# Substitutions in a minibinder for a Pseudomonas SMI1/KNR4 protein

The binder covers a surface of acidic loops, short strands and helices bearing exposed nonpolar side chains. This surface belongs to the target, an SMI1/KNR4 family protein from Pseudomonas.

Target sequence: MKNSVEIRKLIDEITSAELFEGDYGDCISNVDAILGGVEELDRKSVPADYLEFLASFGFGELDAAFYVDDGPESYSAICGRKVEKYEGIYVIGGDSSDLLYAFDAKNDWQVVGVSSESDEVDVLASNFFDFILERLKCIKSMIEWRAAR

Starting sequence of the 89-residue minibinder: MSLNERKRLRYEIREELRKKSRKVMQRAAVLFLLEYGDRDVPFEELKNFFFERMNAEGLSFVITEEELRKFVEKMKEKVEEYGPEKFLN

Predicted structure:
Amino acid sequence: MKNSVEIRKLIDEITSAELFEGDYGDCISNVDAILGGVEELDRKSVPADYLEFLASFGFGELDAAFYVDDGPESYSAICGRKVEKYEGIYVIGGDSSDLLYAFDAKNDWQVVGVSSESDEVDVLASNFFDFILERLKCIKSMIEWRAAR
Amino acid sequence: MSLNERKRLRYEIREELRKKSRKVMQRAAVLFLLEYGDRDVPFEELKNFFFERMNAEGLSFVITEEELRKFVEKMKEKVEEYGPEKFLN
């Protein structure tokens, strides 16, 4: 639970910053309702830490640079095209630097990045809590930079 | 508007922001390469160089050191192939 306390602290610092922009803060109330974009065989495997995050910490835009979606969605549904190498890719968020964040169901549901500048799926973290902790620290760094100007 | 139409509209709006951000990031990387060349620059200086240029366009910027260095290396390849002028406008 130590990561949970640090995650809460970072979110509170980010959302209380004077220049914060975003709609972050709503939590999901019904896990089954958000799994509709996931193939039925995959639904039981959706990472528990991600679902806990959506239920306990929330979703939305964190300072217009980074967002967590309110549920996973297949890559083809978001982009409107099928690409075989993106089978099993479930998008969960993105940022303003041309990166979509996703789970790779074919590779232990690790968190990956998908970019228009590369044909490759880049591994970002082995689990959602490690991924989101790293991103929250990046957002805090940007906020601290703005405050020091 | 249906739920699916709202999701698609939101995706399209976000995609336009990503396209703008990509152009600004490419320009910043080229300007960085022109100023610093092959010098090994500490992450704080590299990060501040990008933060200043993204912030001037009203864009937030969230990236790890590894991702930013990979981005700059990819842009170095593009500059070698196409020349820097392609990315400065």

All structures and changes in binding described here are computed predictions, not measurements. Each variant is compared with the baseline, the best design so far.

## Q26Y

Does the Q26Y variant bind the target less well than the starting design?

No, it is predicted to bind about as well. In the binder's first helix, Q26 only grazes target E117. The larger tyrosine rests against that glutamate without evident benefit, so the starting design remains the baseline.

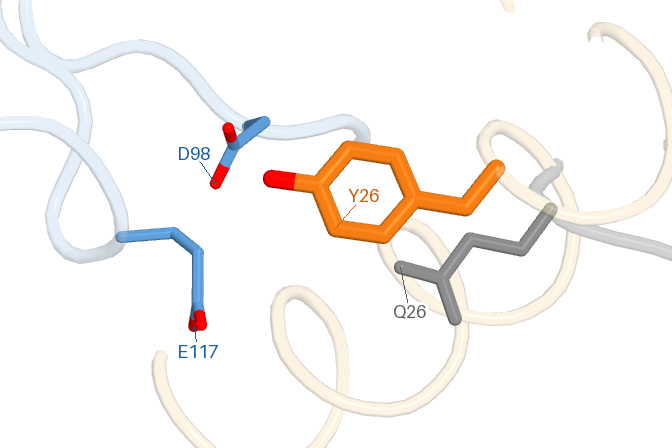
Q26Y beside target D98 and E117, with the old side chain gray, the new one orange and target residues blue. Here and below, any dashes link polar atoms that lie close in one sampled model; some don't hold up in repeat predictions, and the text doesn't count them.

## F61L

Is F61L harmful or helpful?

Helpful, according to the prediction. Binder loop residue F61 brushes target A65, S96 and M142, while leucine makes similarly light contact with target S96, S97 and M142. Elsewhere, binder V62 gains packing against target C138, and binder M25 loses it with target S97. The smaller side chain may let the loop settle differently, although its own contacts explain little. F61L is carried forward.

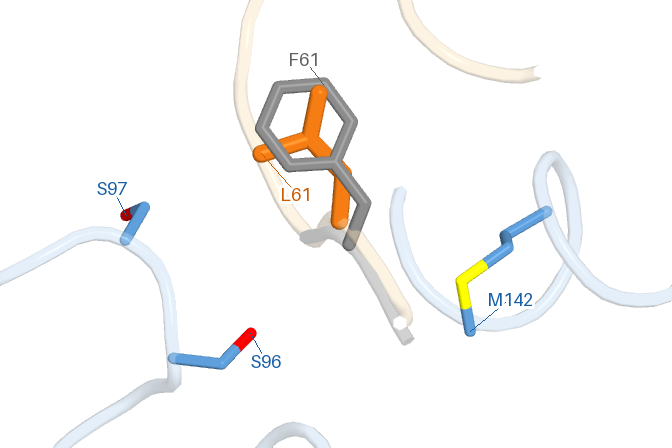
F61L with target S96, S97 and M142.

## F51H

How does F51H alter the way the binder recognises the target?

Predicted recognition is essentially unchanged. In the binder's second helix, F51 lies against target M142 and W145, and histidine keeps both partners. Its flat ring, though more polar, seems an adequate replacement. The baseline keeps F51.

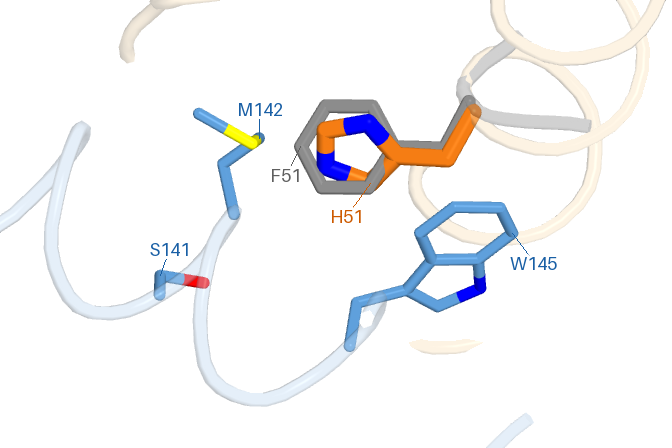
F51H with target S141, M142 and W145.

## F51E

What is the expected effect of F51E on binding?

It is expected to diminish binding greatly. Whereas phenylalanine sits against target M142 and W145, this variant cannot be placed reliably, so its contacts are unknown. A charged carboxylate is plausibly a poor substitute for a ring on this nonpolar patch. F51E is set aside.

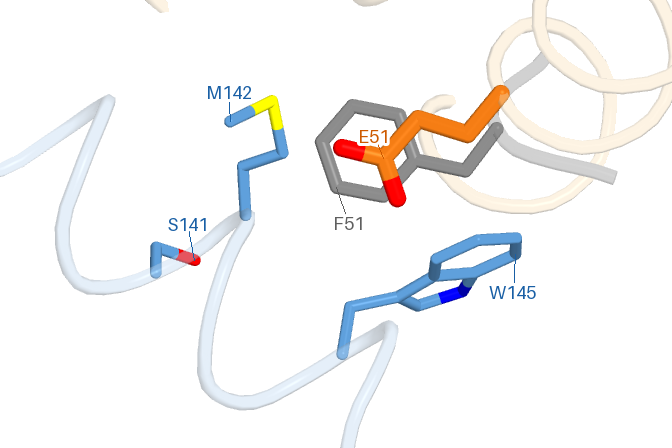
F51E with target S141, M142 and W145.

## N4S

Is N4S likely to hurt the interaction with the target?

No, it is predicted to help. Near the start of the binder's first helix, N4 skims target E73, and serine skims target A77 as well. Nearby, binder R6 gains a salt bridge to target D70, while binder K7 trades its bridge to target E73 for contacts with target D69 and the G71 backbone. Binder R14 and R22 also lose polar contacts, leaving the cause of the gain unclear. N4S joins F61L in the baseline.

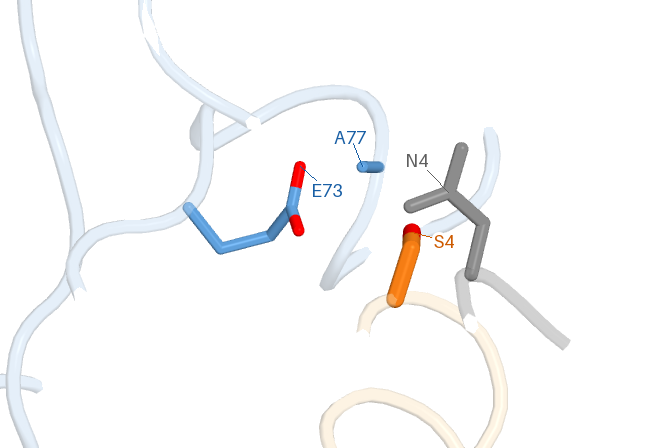
N4S with target E73 and A77.

## R18G

Does R18G render the binder less effective at binding the target?

Yes, it is predicted to be less effective. Binder R18, in the first helix, lies along target S97 and D98, which glycine scarcely reaches. Losing the long side chain probably leaves this loop poorly covered, and glycine may also loosen the helix. R18 stays.

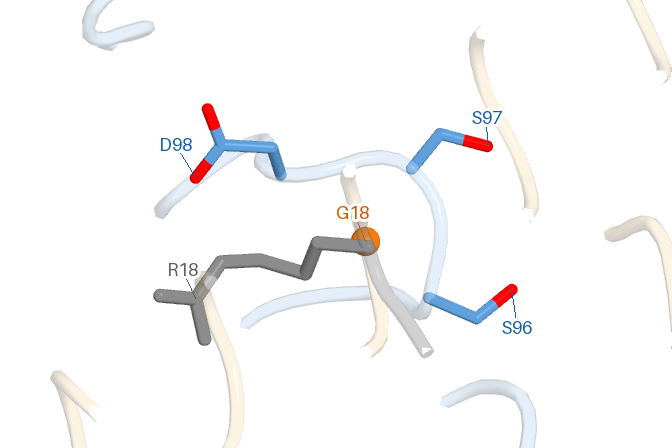
R18G with target S96, S97 and D98.

## E67L

Does the E67L variant bind the target less well than the baseline?

Yes, its predicted binding is far weaker. In the binder's third helix, E67 forms a salt bridge with target R135. Leucine instead leans on target L124, and this nonpolar contact apparently cannot make up for the charge pair. The baseline retains E67.

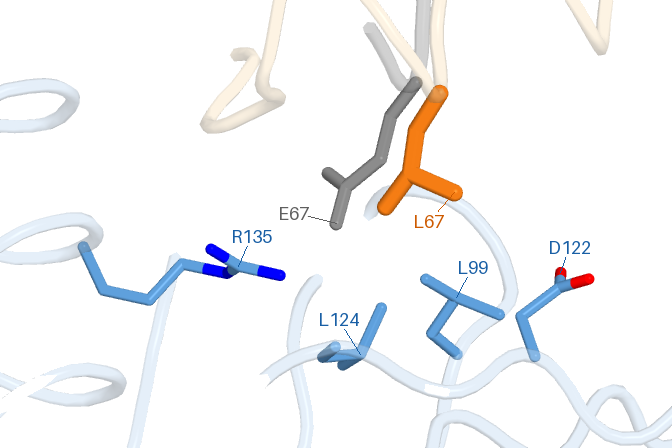
E67L with target L99, D122, L124 and R135.

## F51L

Is F51L harmful or helpful?

Very harmful, the prediction suggests. Binder F51 covers target M142 and W145, whereas leucine holds only W145. Since histidine is tolerated here, a flat ring seems to matter more than hydrophobicity alone. F51L is not kept.

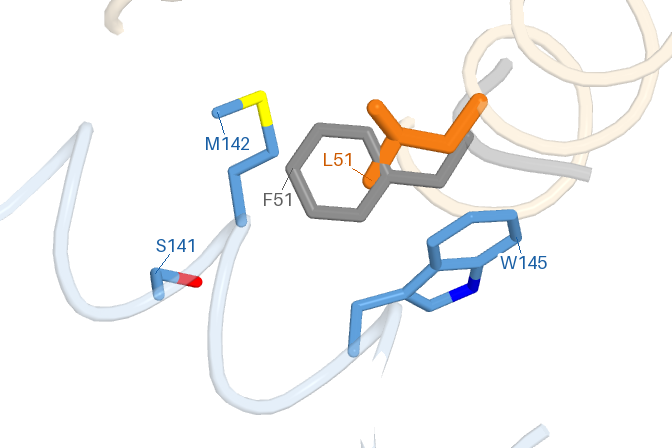
F51L with target S141, M142 and W145.

## R14Y

How does R14Y alter the way the binder recognises the target?

Modelled recognition improves. In the binder's first helix, R14 forms a salt bridge with target E61, hydrogen-bonds to the backbone of target A64 and touches target Y67. Tyrosine hydrogen-bonds to target E61 and fits against target E61, A65, Y67, D95 and S96. Binder R18 also gains hydrogen bonds to the target backbone at D95 and S96.

The ring probably fills this site more fully, while its hydroxyl still offers the glutamate a polar partner. The baseline becomes N4S+R14Y+F61L.

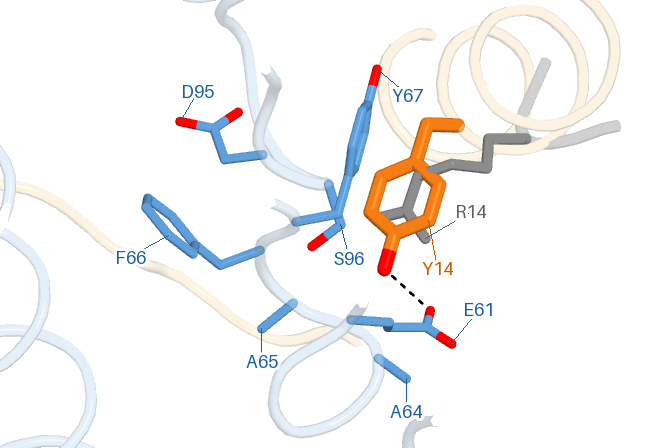
R14Y with target E61, A64, A65, Y67, D95 and S96.

## F51W

What effect is F51W expected to have on binding?

It is expected to have little or none. Tryptophan preserves the binder's packing against target M142 and W145 and extends to target S141, which loses its hydrogen bond with binder K47. This fits a preference for a ring, with no clear reward for a larger one. F51 remains.

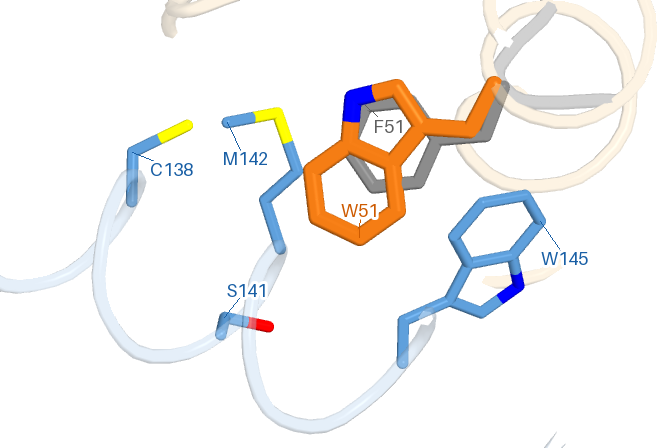
F51W with target C138, S141, M142 and W145.

## R8Q

Is R8Q likely to hurt the interaction with the target?

No, the predicted interaction stays about the same. At this position in the binder's first helix, both arginine and glutamine make only glancing contact with target A77 through G80, so the charge appears dispensable. The baseline is unchanged.

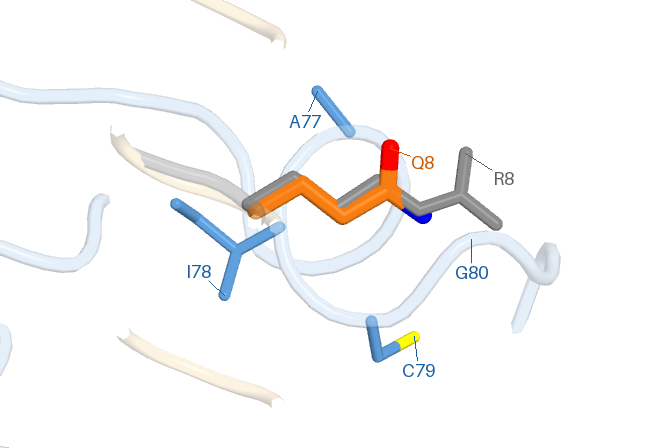
R8Q with target A77, I78, C79 and G80.

## R10N

Does R10N render the binder less effective at binding the target?

Yes, computed binding is weaker. Binder R10, in the first helix, forms a salt bridge with target D23 and rests on target Y67. Asparagine keeps the packing but loses the bridge, suggesting that reach and positive charge matter here. R10 is retained.

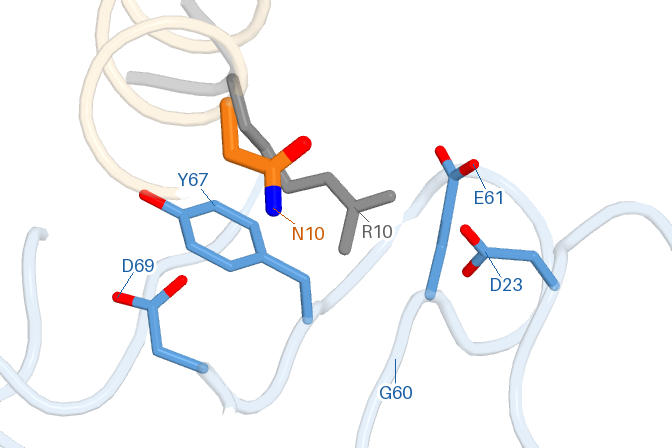
R10N with target D23, E61, Y67 and D69.

## R18A

Does the R18A variant bind the target less well than the baseline?

Yes, it is predicted to bind less well. Binder R18 now stretches along target S96 through L99 and hydrogen-bonds to the backbone of target D95. Alanine retains only the backbone-to-backbone hydrogen bond with target S96 and packing against target D98. Because alanine favors helices, the missing side chain explains both this result and R18G better than flexibility does. R18 stays.

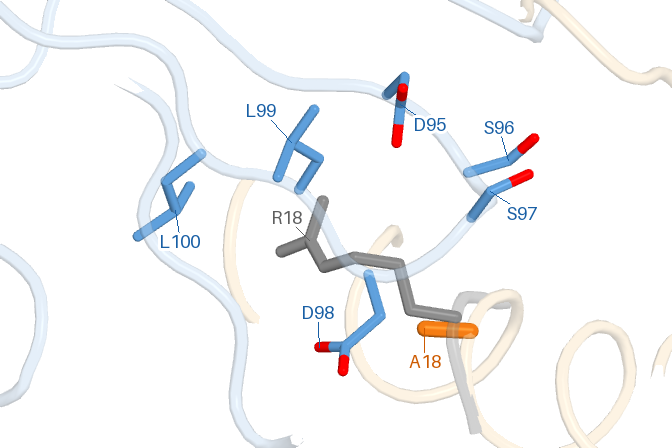
R18A with target D95 through L100.

## L3S

Is L3S harmful or helpful?

Neither, as modelled. At the tip of the binder's first helix, L3 hardly meets target D70, whereas serine hydrogen-bonds to it. That bond may gain little over bonding to water, and binder R22 meanwhile loses polar contacts with target D98. The baseline keeps L3.

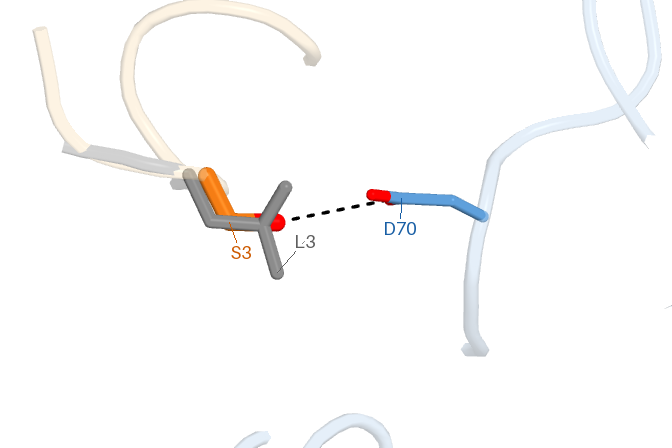
L3S with target D70.

## S60M

How does S60M alter the way the binder recognises the target?

Recognition is predicted to stay much the same. Binder loop residue S60 touches target A65 and M142 and hydrogen-bonds to target R146. Methionine keeps these neighbors but replaces the hydrogen bond with packing, seemingly an even exchange. S60M is not carried forward.

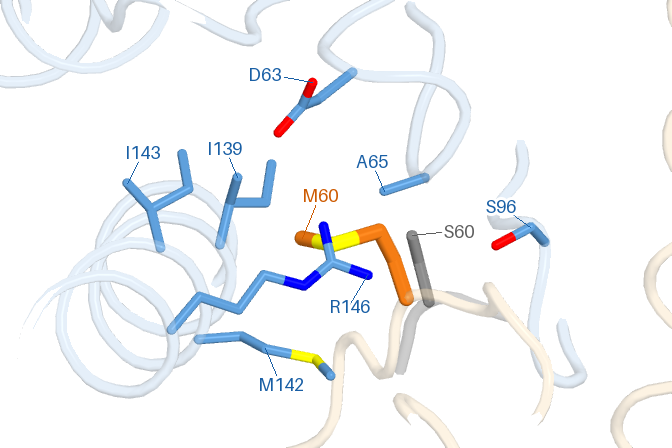
S60M with target A65, I139, M142 and R146.

## N48V

What is the expected effect of N48V on binding?

No appreciable effect is expected. Binder N48, in the second helix, sits at the fringe of target W145, as does valine. Neither seems close enough to contribute much, and the baseline stands.

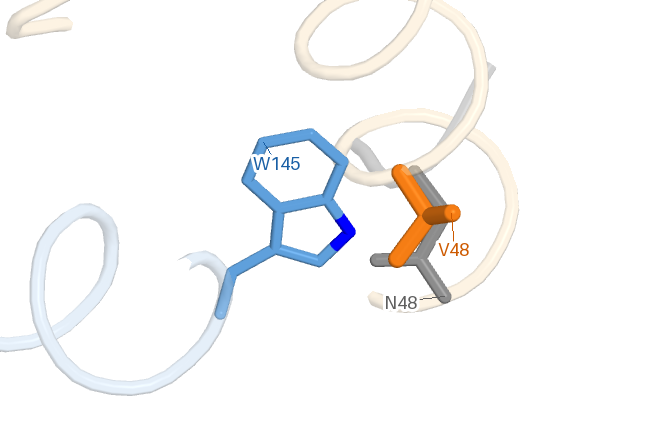
N48V with target W145.

## L17F

Is L17F likely to hurt the interaction with the target?

No, the computed interaction is about the same. From the binder's first helix, leucine and phenylalanine both press against target S96. The ring finds no new partner, which may be why it adds nothing. L17 remains.

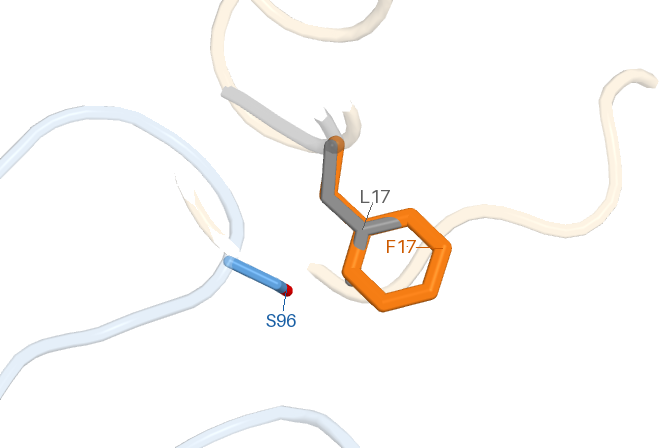
L17F with target S96.

## R6Q

Does R6Q render the binder less effective at binding the target?

No, it is predicted to be about equally effective. Binder R6, in the first helix, forms a salt bridge with target D70, while glutamine has no lasting target contact. Binder K7 picks up a bridge to the same aspartate, which may compensate. The baseline keeps R6.

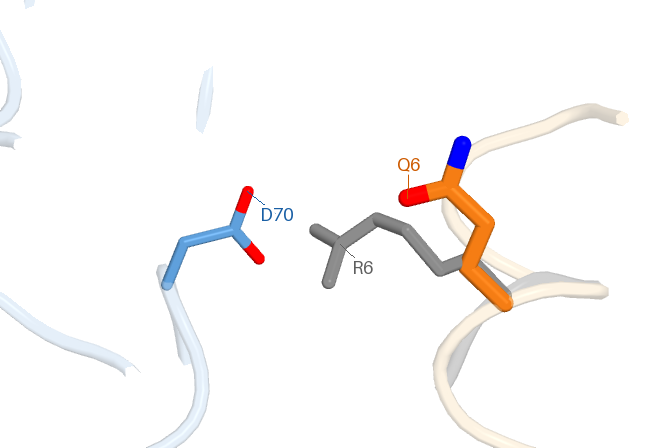
R6Q with target D70.

## N4S+R14Y+F61L

The best design overall is N4S+R14Y+F61L. Its predicted binding is far better than that of the starting design, and its interface is modelled with confidence.

Its sequence: MSLSERKRLRYEIYEELRKKSRKVMQRAAVLFLLEYGDRDVPFEELKNFFFERMNAEGLSLVITEEELRKFVEKMKEKVEEYGPEKFLN

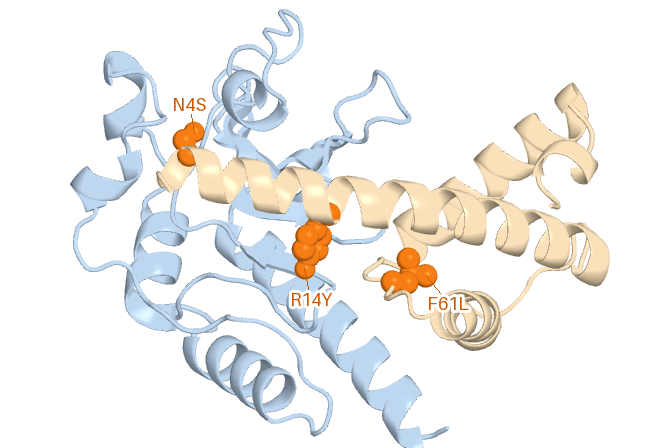
The whole final complex, with the target pale blue, the binder pale orange and the N4S+R14Y+F61L side chains as orange spheres.

## What this target wants from a binder

Along the binder's first helix, the predictions favor tyrosine over arginine at position 14, where it combines broad packing with a hydrogen bond to target E61. They also favor long side chains nearby: binder R10 pairing with target D23, and binder R18 lying along the target's S96 to L99 loop.

In the other helices, the predictions favor an aromatic ring at binder position 51, across target M142 and W145, with phenylalanine, histidine and tryptophan performing alike. At binder position 67 they favor glutamate, opposite target R135. Binder S4 and L61 are preferred as well, though their light contacts do not show why.

The changes to avoid most, given their large predicted losses, are leucine or glutamate at binder position 51 and leucine at 67, followed by shortening R10 or R18. Binder positions 3, 6, 8, 17, 26, 48 and 60 each tolerate the substitution tried, so an added contact there need not improve predicted binding.